Side-chain substitutions in a minibinder against human APRIL

A tyrosine on a beta strand, in the company of leucines, valines and other aromatic residues, marked the binding site on human tumor necrosis factor ligand superfamily member 13, or APRIL. All structures here were computed, and every outcome was judged from those modelled interfaces rather than measured.

Target sequence: AVLTQKQKKQHSVLHLVPINATSKDDSDVTEVMWQPALRRGRGLQAQGYGVRIQDAGVYLLYSQVLFQDVTFTMGQVVSREGQGRQETLFRCIRSMPSHPDRAYNSCYSAGVFHLHQGDILSVIIPRARAKLNLSPHGTFLGFVKL

Starting minibinder, 74 residues: MTEEEALEEIRRKFLLDDESVRGARVILRALMEHMGLEEALEILIAILRQLAPNPGSPEGQEKLRQFFRAILSA

In silico complex, binder last:
Amino acid sequence: AVLTQKQKKQHSVLHLVPINATSKDDSDVTEVMWQPALRRGRGLQAQGYGVRIQDAGVYLLYSQVLFQDVTFTMGQVVSREGQGRQETLFRCIRSMPSHPDRAYNSCYSAGVFHLHQGDILSVIIPRARAKLNLSPHGTFLGFVKL
Amino acid sequence: MTEEEALEEIRRKFLLDDESVRGARVILRALMEHMGLEEALEILIAILRQLAPNPGSPEGQEKLRQFFRAILSA
């Protein structure tokens, strides 16, 4: 079958900023709830703590979390769930300043990944009740289909 | 507007090095498979402003470099 111009126009851009960051009771992780700040096309759907991939393809993914917490290290993973499996796409780790008044650091990562229809992507901080700065320039998650 | 003019605007706005301009070209061309150059430029600028609001800082430059390097190494 001949591909149509409509298929070539199924581009996707999604840039997400945080609403909240929460942990469930007895959980050892913190997850970020997202809202769109920039959206183009229809291939990506924000679903609270996750992003559903509607169109398979190659995506540039980028994320940052701004931590504001007193601890030794903080970091996050970008996780993909799909096809019955969970996979870490990338991991970012930073040491934290020890003084409480300066306990800020951010952890930024970017990479290119092939994603499948129905994949759910999320940002997971492997520490319960992690304290994040929810500034939209400090914490974000973004996708550009290539 | 031409592709080169768009790349020059991005380079100036975000103080990009040559490697990053090559990455920006890849992204613009990918977006242009689905939209016009002016819309692709506006989208890329919007993304870069969100991730690097202070592009002149060392932190901003490092994020921009990593963003474009991800494209180039794929």

The binder faced that tyrosine, the target's Tyr62, with its third and fourth helices, while its second helix lay near the ends of the target chain. Each trial altered the binder that was then the running best.

The first trial put asparagine in place of Gln50, and predicted affinity was about the same. In the third helix, glutamine had rested against the target's His15 and made a backbone hydrogen bond to His137. The shorter amide kept the His15 contact but lost the bond, while the binder's His34 gained one to the backbone of target His11. The starting design remained the running best.

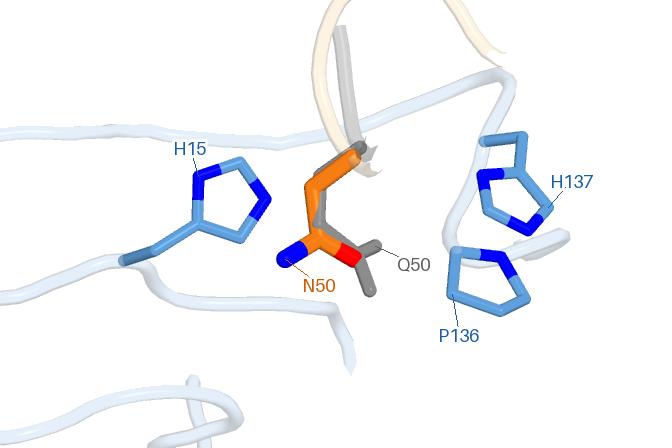
Asparagine (orange) in place of Gln50 (gray), with target His15, Pro136 and His137 in blue. Each close-up shows one of several predicted models, with close polar atoms joined by dashes; the text counts only contacts that most of the models share.

With arginine in place of Gln66, predicted affinity decreased sharply. This fourth-helix glutamine had lain against the target's Tyr108, and the variant could not be placed reliably on the target. A longer, charged side chain may have been hard to accommodate there. Gln66 stayed.

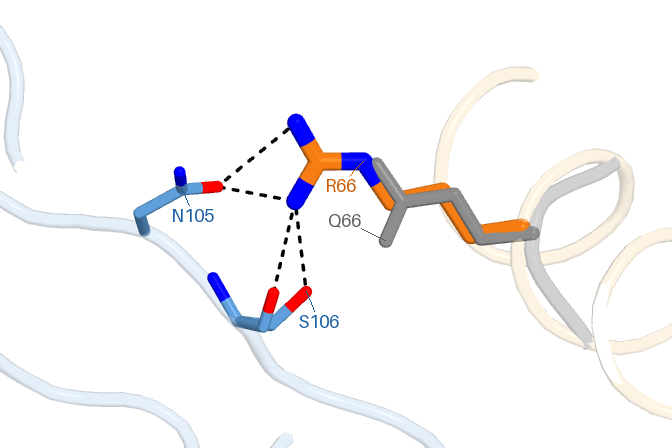
Arginine in place of Gln66, with the binders overlaid and target Asn105 and Ser106 shown.

Threonine in place of Glu59, together with isoleucine in place of Ala74, gave much lower predicted affinity. Glu59 in the fourth helix had hydrogen-bonded to the target's Ser106, and the terminal Ala74 had touched the target's Val112. No dependable binding arrangement emerged, and the loss could not be assigned to either substitution alone. Both were dropped.

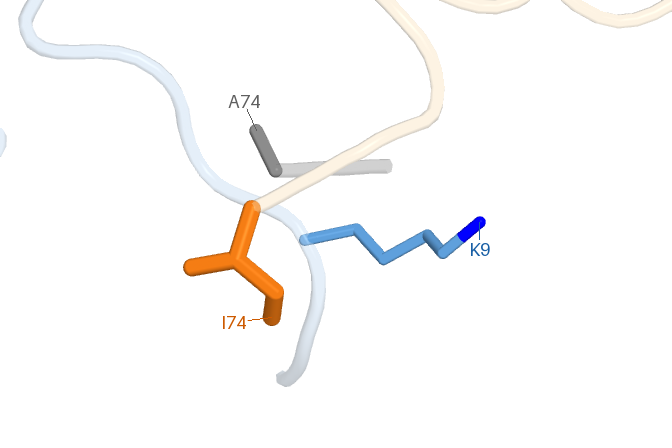
Isoleucine in place of Ala74, with the binders overlaid and target Lys9 shown.

Lysine in place of Glu33 increased predicted affinity. The second-helix glutamate had made no consistent contact, and lysine only grazed the target's Leu146, so packing explained little. Reversing the charge may have helped near the carboxyl end of the target chain. Lys33 was carried forward.

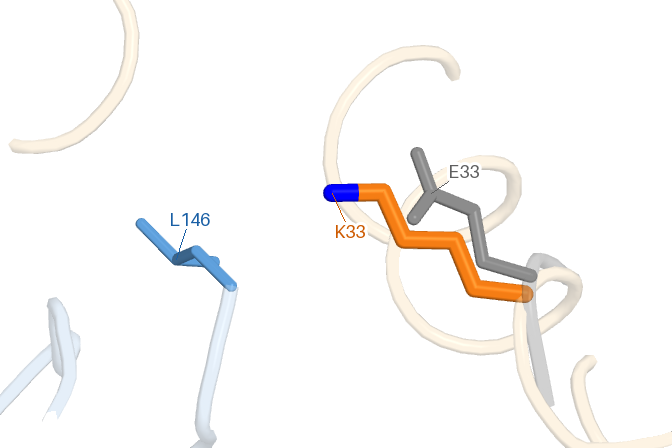
Lysine in place of Glu33, beside target Leu146.

With phenylalanine in place of Ile47, predicted affinity was far lower. From the third helix, isoleucine had fitted among the target's Val13, Leu38 and Tyr62, whereas the variant's position on the target was uncertain. The rigid ring was probably too large for that hydrophobic space, and Ile47 was retained.

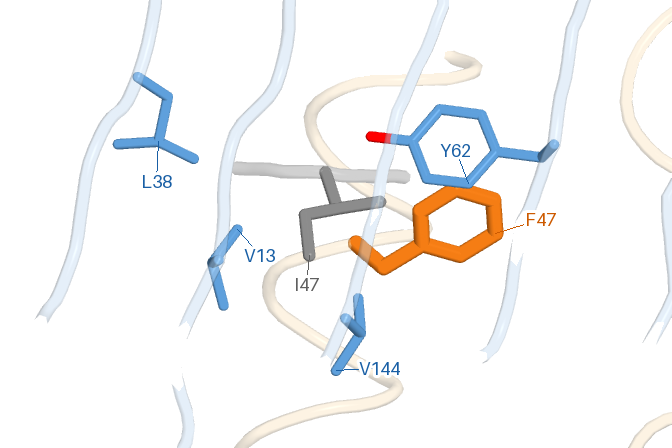
Phenylalanine in place of Ile47, with target Val13, Leu38, Tyr62 and Val144.

Valine in place of Phe67 left predicted affinity essentially unchanged. The fourth-helix ring had contacted the target's Leu60 and Tyr62, while valine reached Leu60 and Ala110. The binder's Leu51 now met Tyr62, possibly compensating, although the binder lost contacts with target His137. The running best kept Phe67.

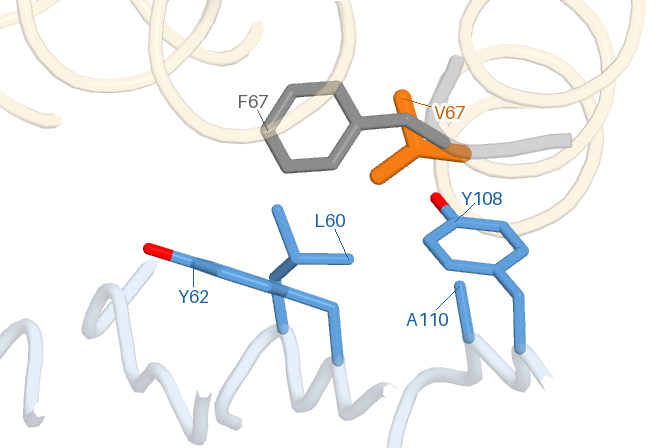
Valine in place of Phe67, with target Leu60, Tyr62, Tyr108 and Ala110.

The next trial combined valine in place of Ile43 with serine in place of Gln50, and predicted affinity increased. Both smaller third-helix residues kept their target partners: Val13 and Arg40 for valine, His15 and His137 for serine. The binder's His34 gained a contact with target Lys8 and a hydrogen bond to His11, and the binder's Met35 reached Arg40. Less bulk may have let neighboring residues settle closer, though the two effects were not separated. Both substitutions entered the running best.

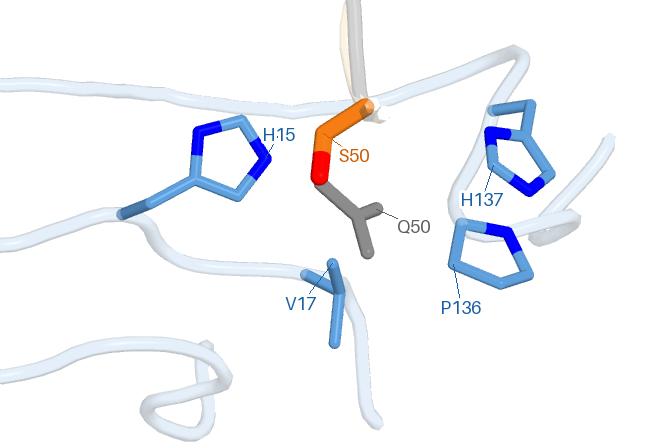
Serine in place of Gln50, with target His15, Val17, Pro136 and His137.

Tryptophan in place of Ala70 brought a large decrease in predicted affinity. Alanine had sat where the fourth helix passed the target's Ala110 and Gly111, and the variant yielded no trustworthy complex. Such small residues allow backbones to approach closely, which probably left no room for an indole ring. Ala70 stayed.

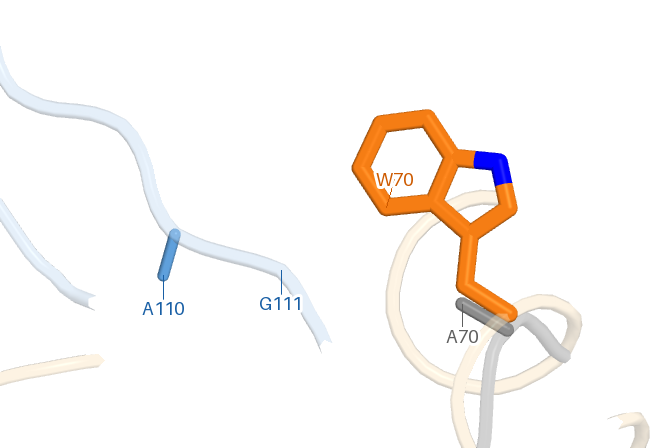
Tryptophan in place of Ala70, with the binders overlaid and target Ala110 and Gly111 shown.

With isoleucine in place of Leu51, predicted affinity was slightly higher. This third-helix leucine had touched the target's Tyr62 and Phe140. Isoleucine kept both and added Tyr108, while the binder's Glu59 regained its hydrogen bond to target Ser106. Branching nearer the backbone may have suited the aromatic cluster a little better. Ile51 was carried forward.

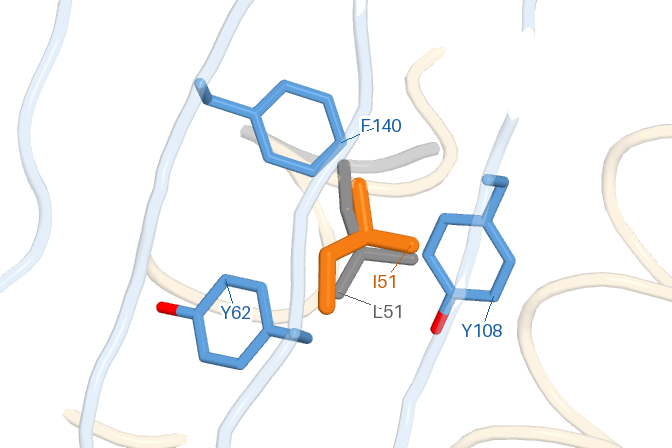
Isoleucine in place of Leu51, with target Tyr62, Tyr108 and Phe140.

Leucine in place of Lys63 made no appreciable difference to predicted affinity. Lysine, in the fourth helix, had hydrogen-bonded to the target's Gln64 and engaged Tyr108 through both packing and a backbone hydrogen bond. Leucine kept only the packing, suggesting that a hydrocarbon chain against the ring could suffice. The substitution was not adopted.

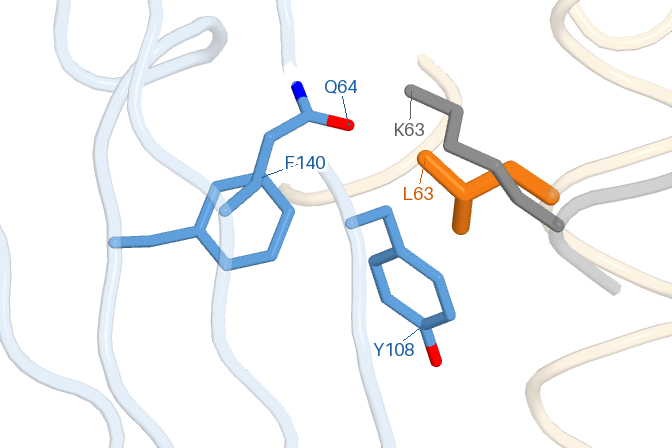
Leucine in place of Lys63, with target Gln64, Tyr108 and Phe140.

With valine in place of Ile27 and histidine in place of Pro53, predicted affinity held roughly level. Ile27 in the second helix had only skimmed the target's Leu60 and Val144, and valine still brushed Val144. In the loop, histidine met the target's His137 as proline had. Both positions appeared tolerant, at least in combination, but neither substitution was kept.

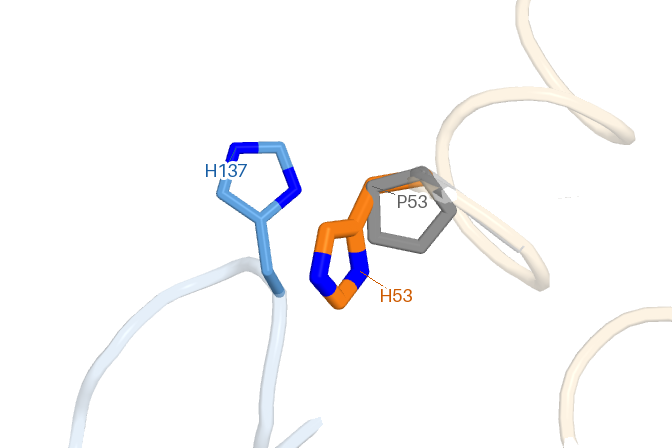
Histidine in place of Pro53, beside target His137.

Lysine in place of Phe67 greatly decreased predicted affinity. Phenylalanine had covered the target's Leu60 and Tyr62, and with lysine the modelling settled on no reliable complex. Since valine had been tolerated, burying a charge in this hydrophobic patch was a likelier cause than losing the ring. Phe67 remained.

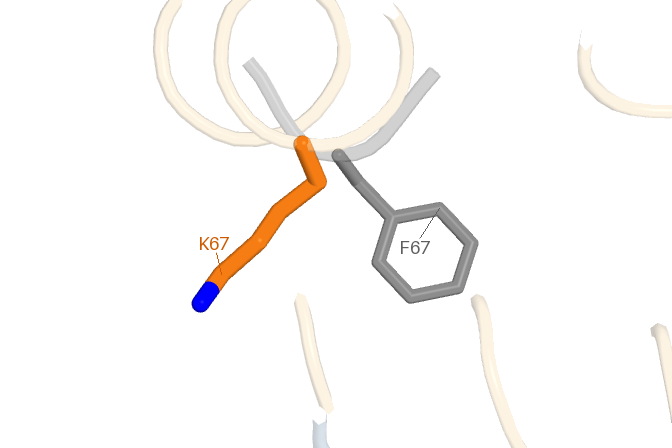
Lysine in place of Phe67, with the earlier binder overlaid on the variant.

Serine in place of His34, paired with glycine in place of Ser57, left predicted affinity about where it was. The second-helix histidine had leaned on the target's His11. Serine instead touched target Lys9 and Gln10 and hydrogen-bonded to Ser12 and the Lys9 backbone, perhaps an even exchange. Binder loop position 57 had no lasting contact in either form. The running best was unchanged.

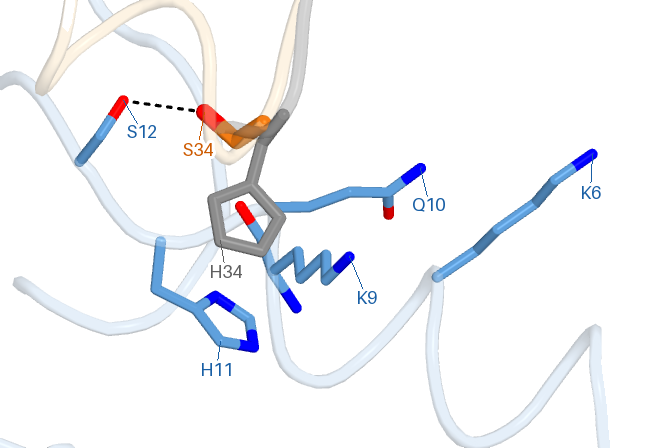
Serine in place of His34, with target Lys6, Lys9, Gln10, His11 and Ser12.

With glutamine in place of Ala74, predicted affinity barely moved. The terminal contact with the target's Val112 disappeared, while the binder's Lys33 and His34 gained backbone hydrogen bonds to target Lys8 and Gln5, respectively. The lost contact may have mattered little or been offset by these gains. Ala74 was retained.

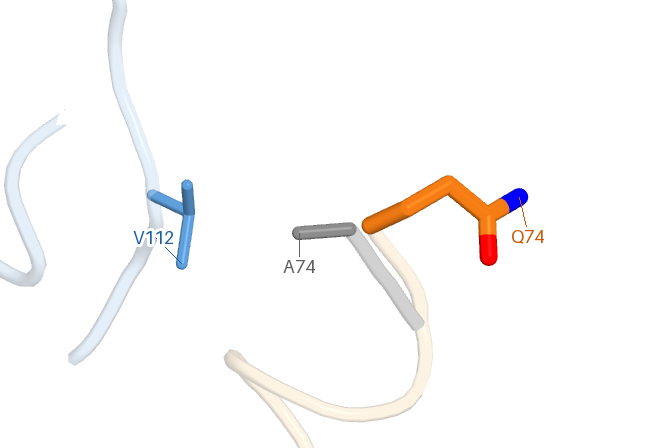
Glutamine in place of Ala74, with target Val112.

Arginine in place of Lys63 gave lower predicted affinity. It still hydrogen-bonded to the target's Gln64, and now also pressed against it and bonded to the backbone of target His137, but it gave up lysine's contacts with Tyr108. The binder's Ile51 lost that tyrosine too. The tolerated leucine variant had shared the Ile51 loss while keeping position 63 on the ring, so arginine's departure from Tyr108 was a plausible cause. Lys63 stayed.

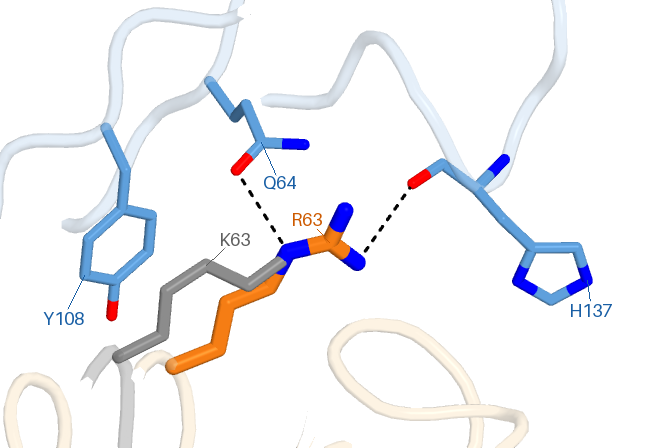
Arginine in place of Lys63, with target Gln64, Tyr108 and His137.

Phenylalanine in place of Ala46 produced similar predicted affinity. From the third helix, alanine had scarcely reached the target's Leu38, whereas the ring lay against His15, Ala37 and Leu38. However, the binder's Ile47, Ser50 and Pro53 lost their respective contacts with target Leu38, His15 and His137. The ring seemed to gain contacts at its neighbors' expense, and it was not kept.

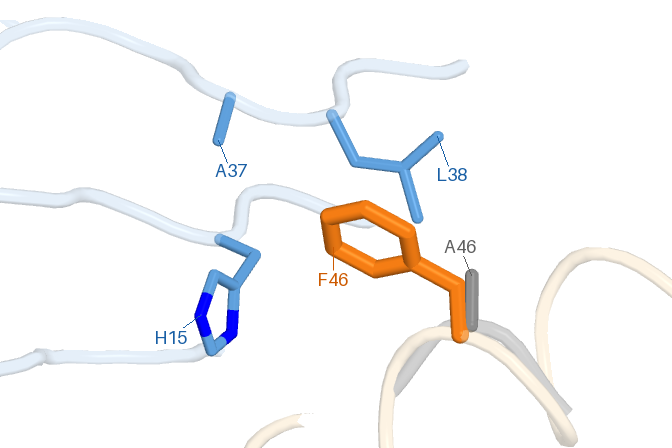
Phenylalanine in place of Ala46, with target His15, Ala37 and Leu38.

The best design overall carried Lys33, Val43, Ser50 and Ile51. Its predicted affinity was far higher than that of the start, and its confidently modelled interface included a salt bridge from the binder's Glu39 to the target's Arg40.

Final sequence: MTEEEALEEIRRKFLLDDESVRGARVILRALMKHMGLEEALEVLIAILRSIAPNPGSPEGQEKLRQFFRAILSA

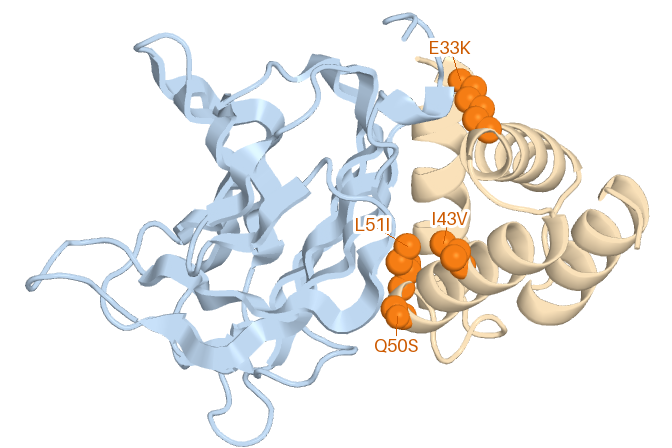
The final complex, with the target in pale blue, the binder in pale orange and the side chains that differ from the start as orange spheres.

The predictions favored a binder that covered the target's strands with moderately sized hydrophobic side chains: isoleucine at 47 against target Leu38 and Tyr62, isoleucine at 51 among Tyr62, Tyr108 and Phe140, and phenylalanine or valine at 67 over Leu60. They also favored a small residue at binder position 70, opposite target Ala110 and Gly111, and contact with target Tyr108 from glutamine at 66 and lysine or leucine at 63. Around this core, lysine at 33 and the pairing of valine at 43 with serine at 50 were preferred. The binder substitutions to avoid were large rings at 47 or 70, lysine at 67, arginine at 63 or 66, and threonine at 59 combined with isoleucine at 74.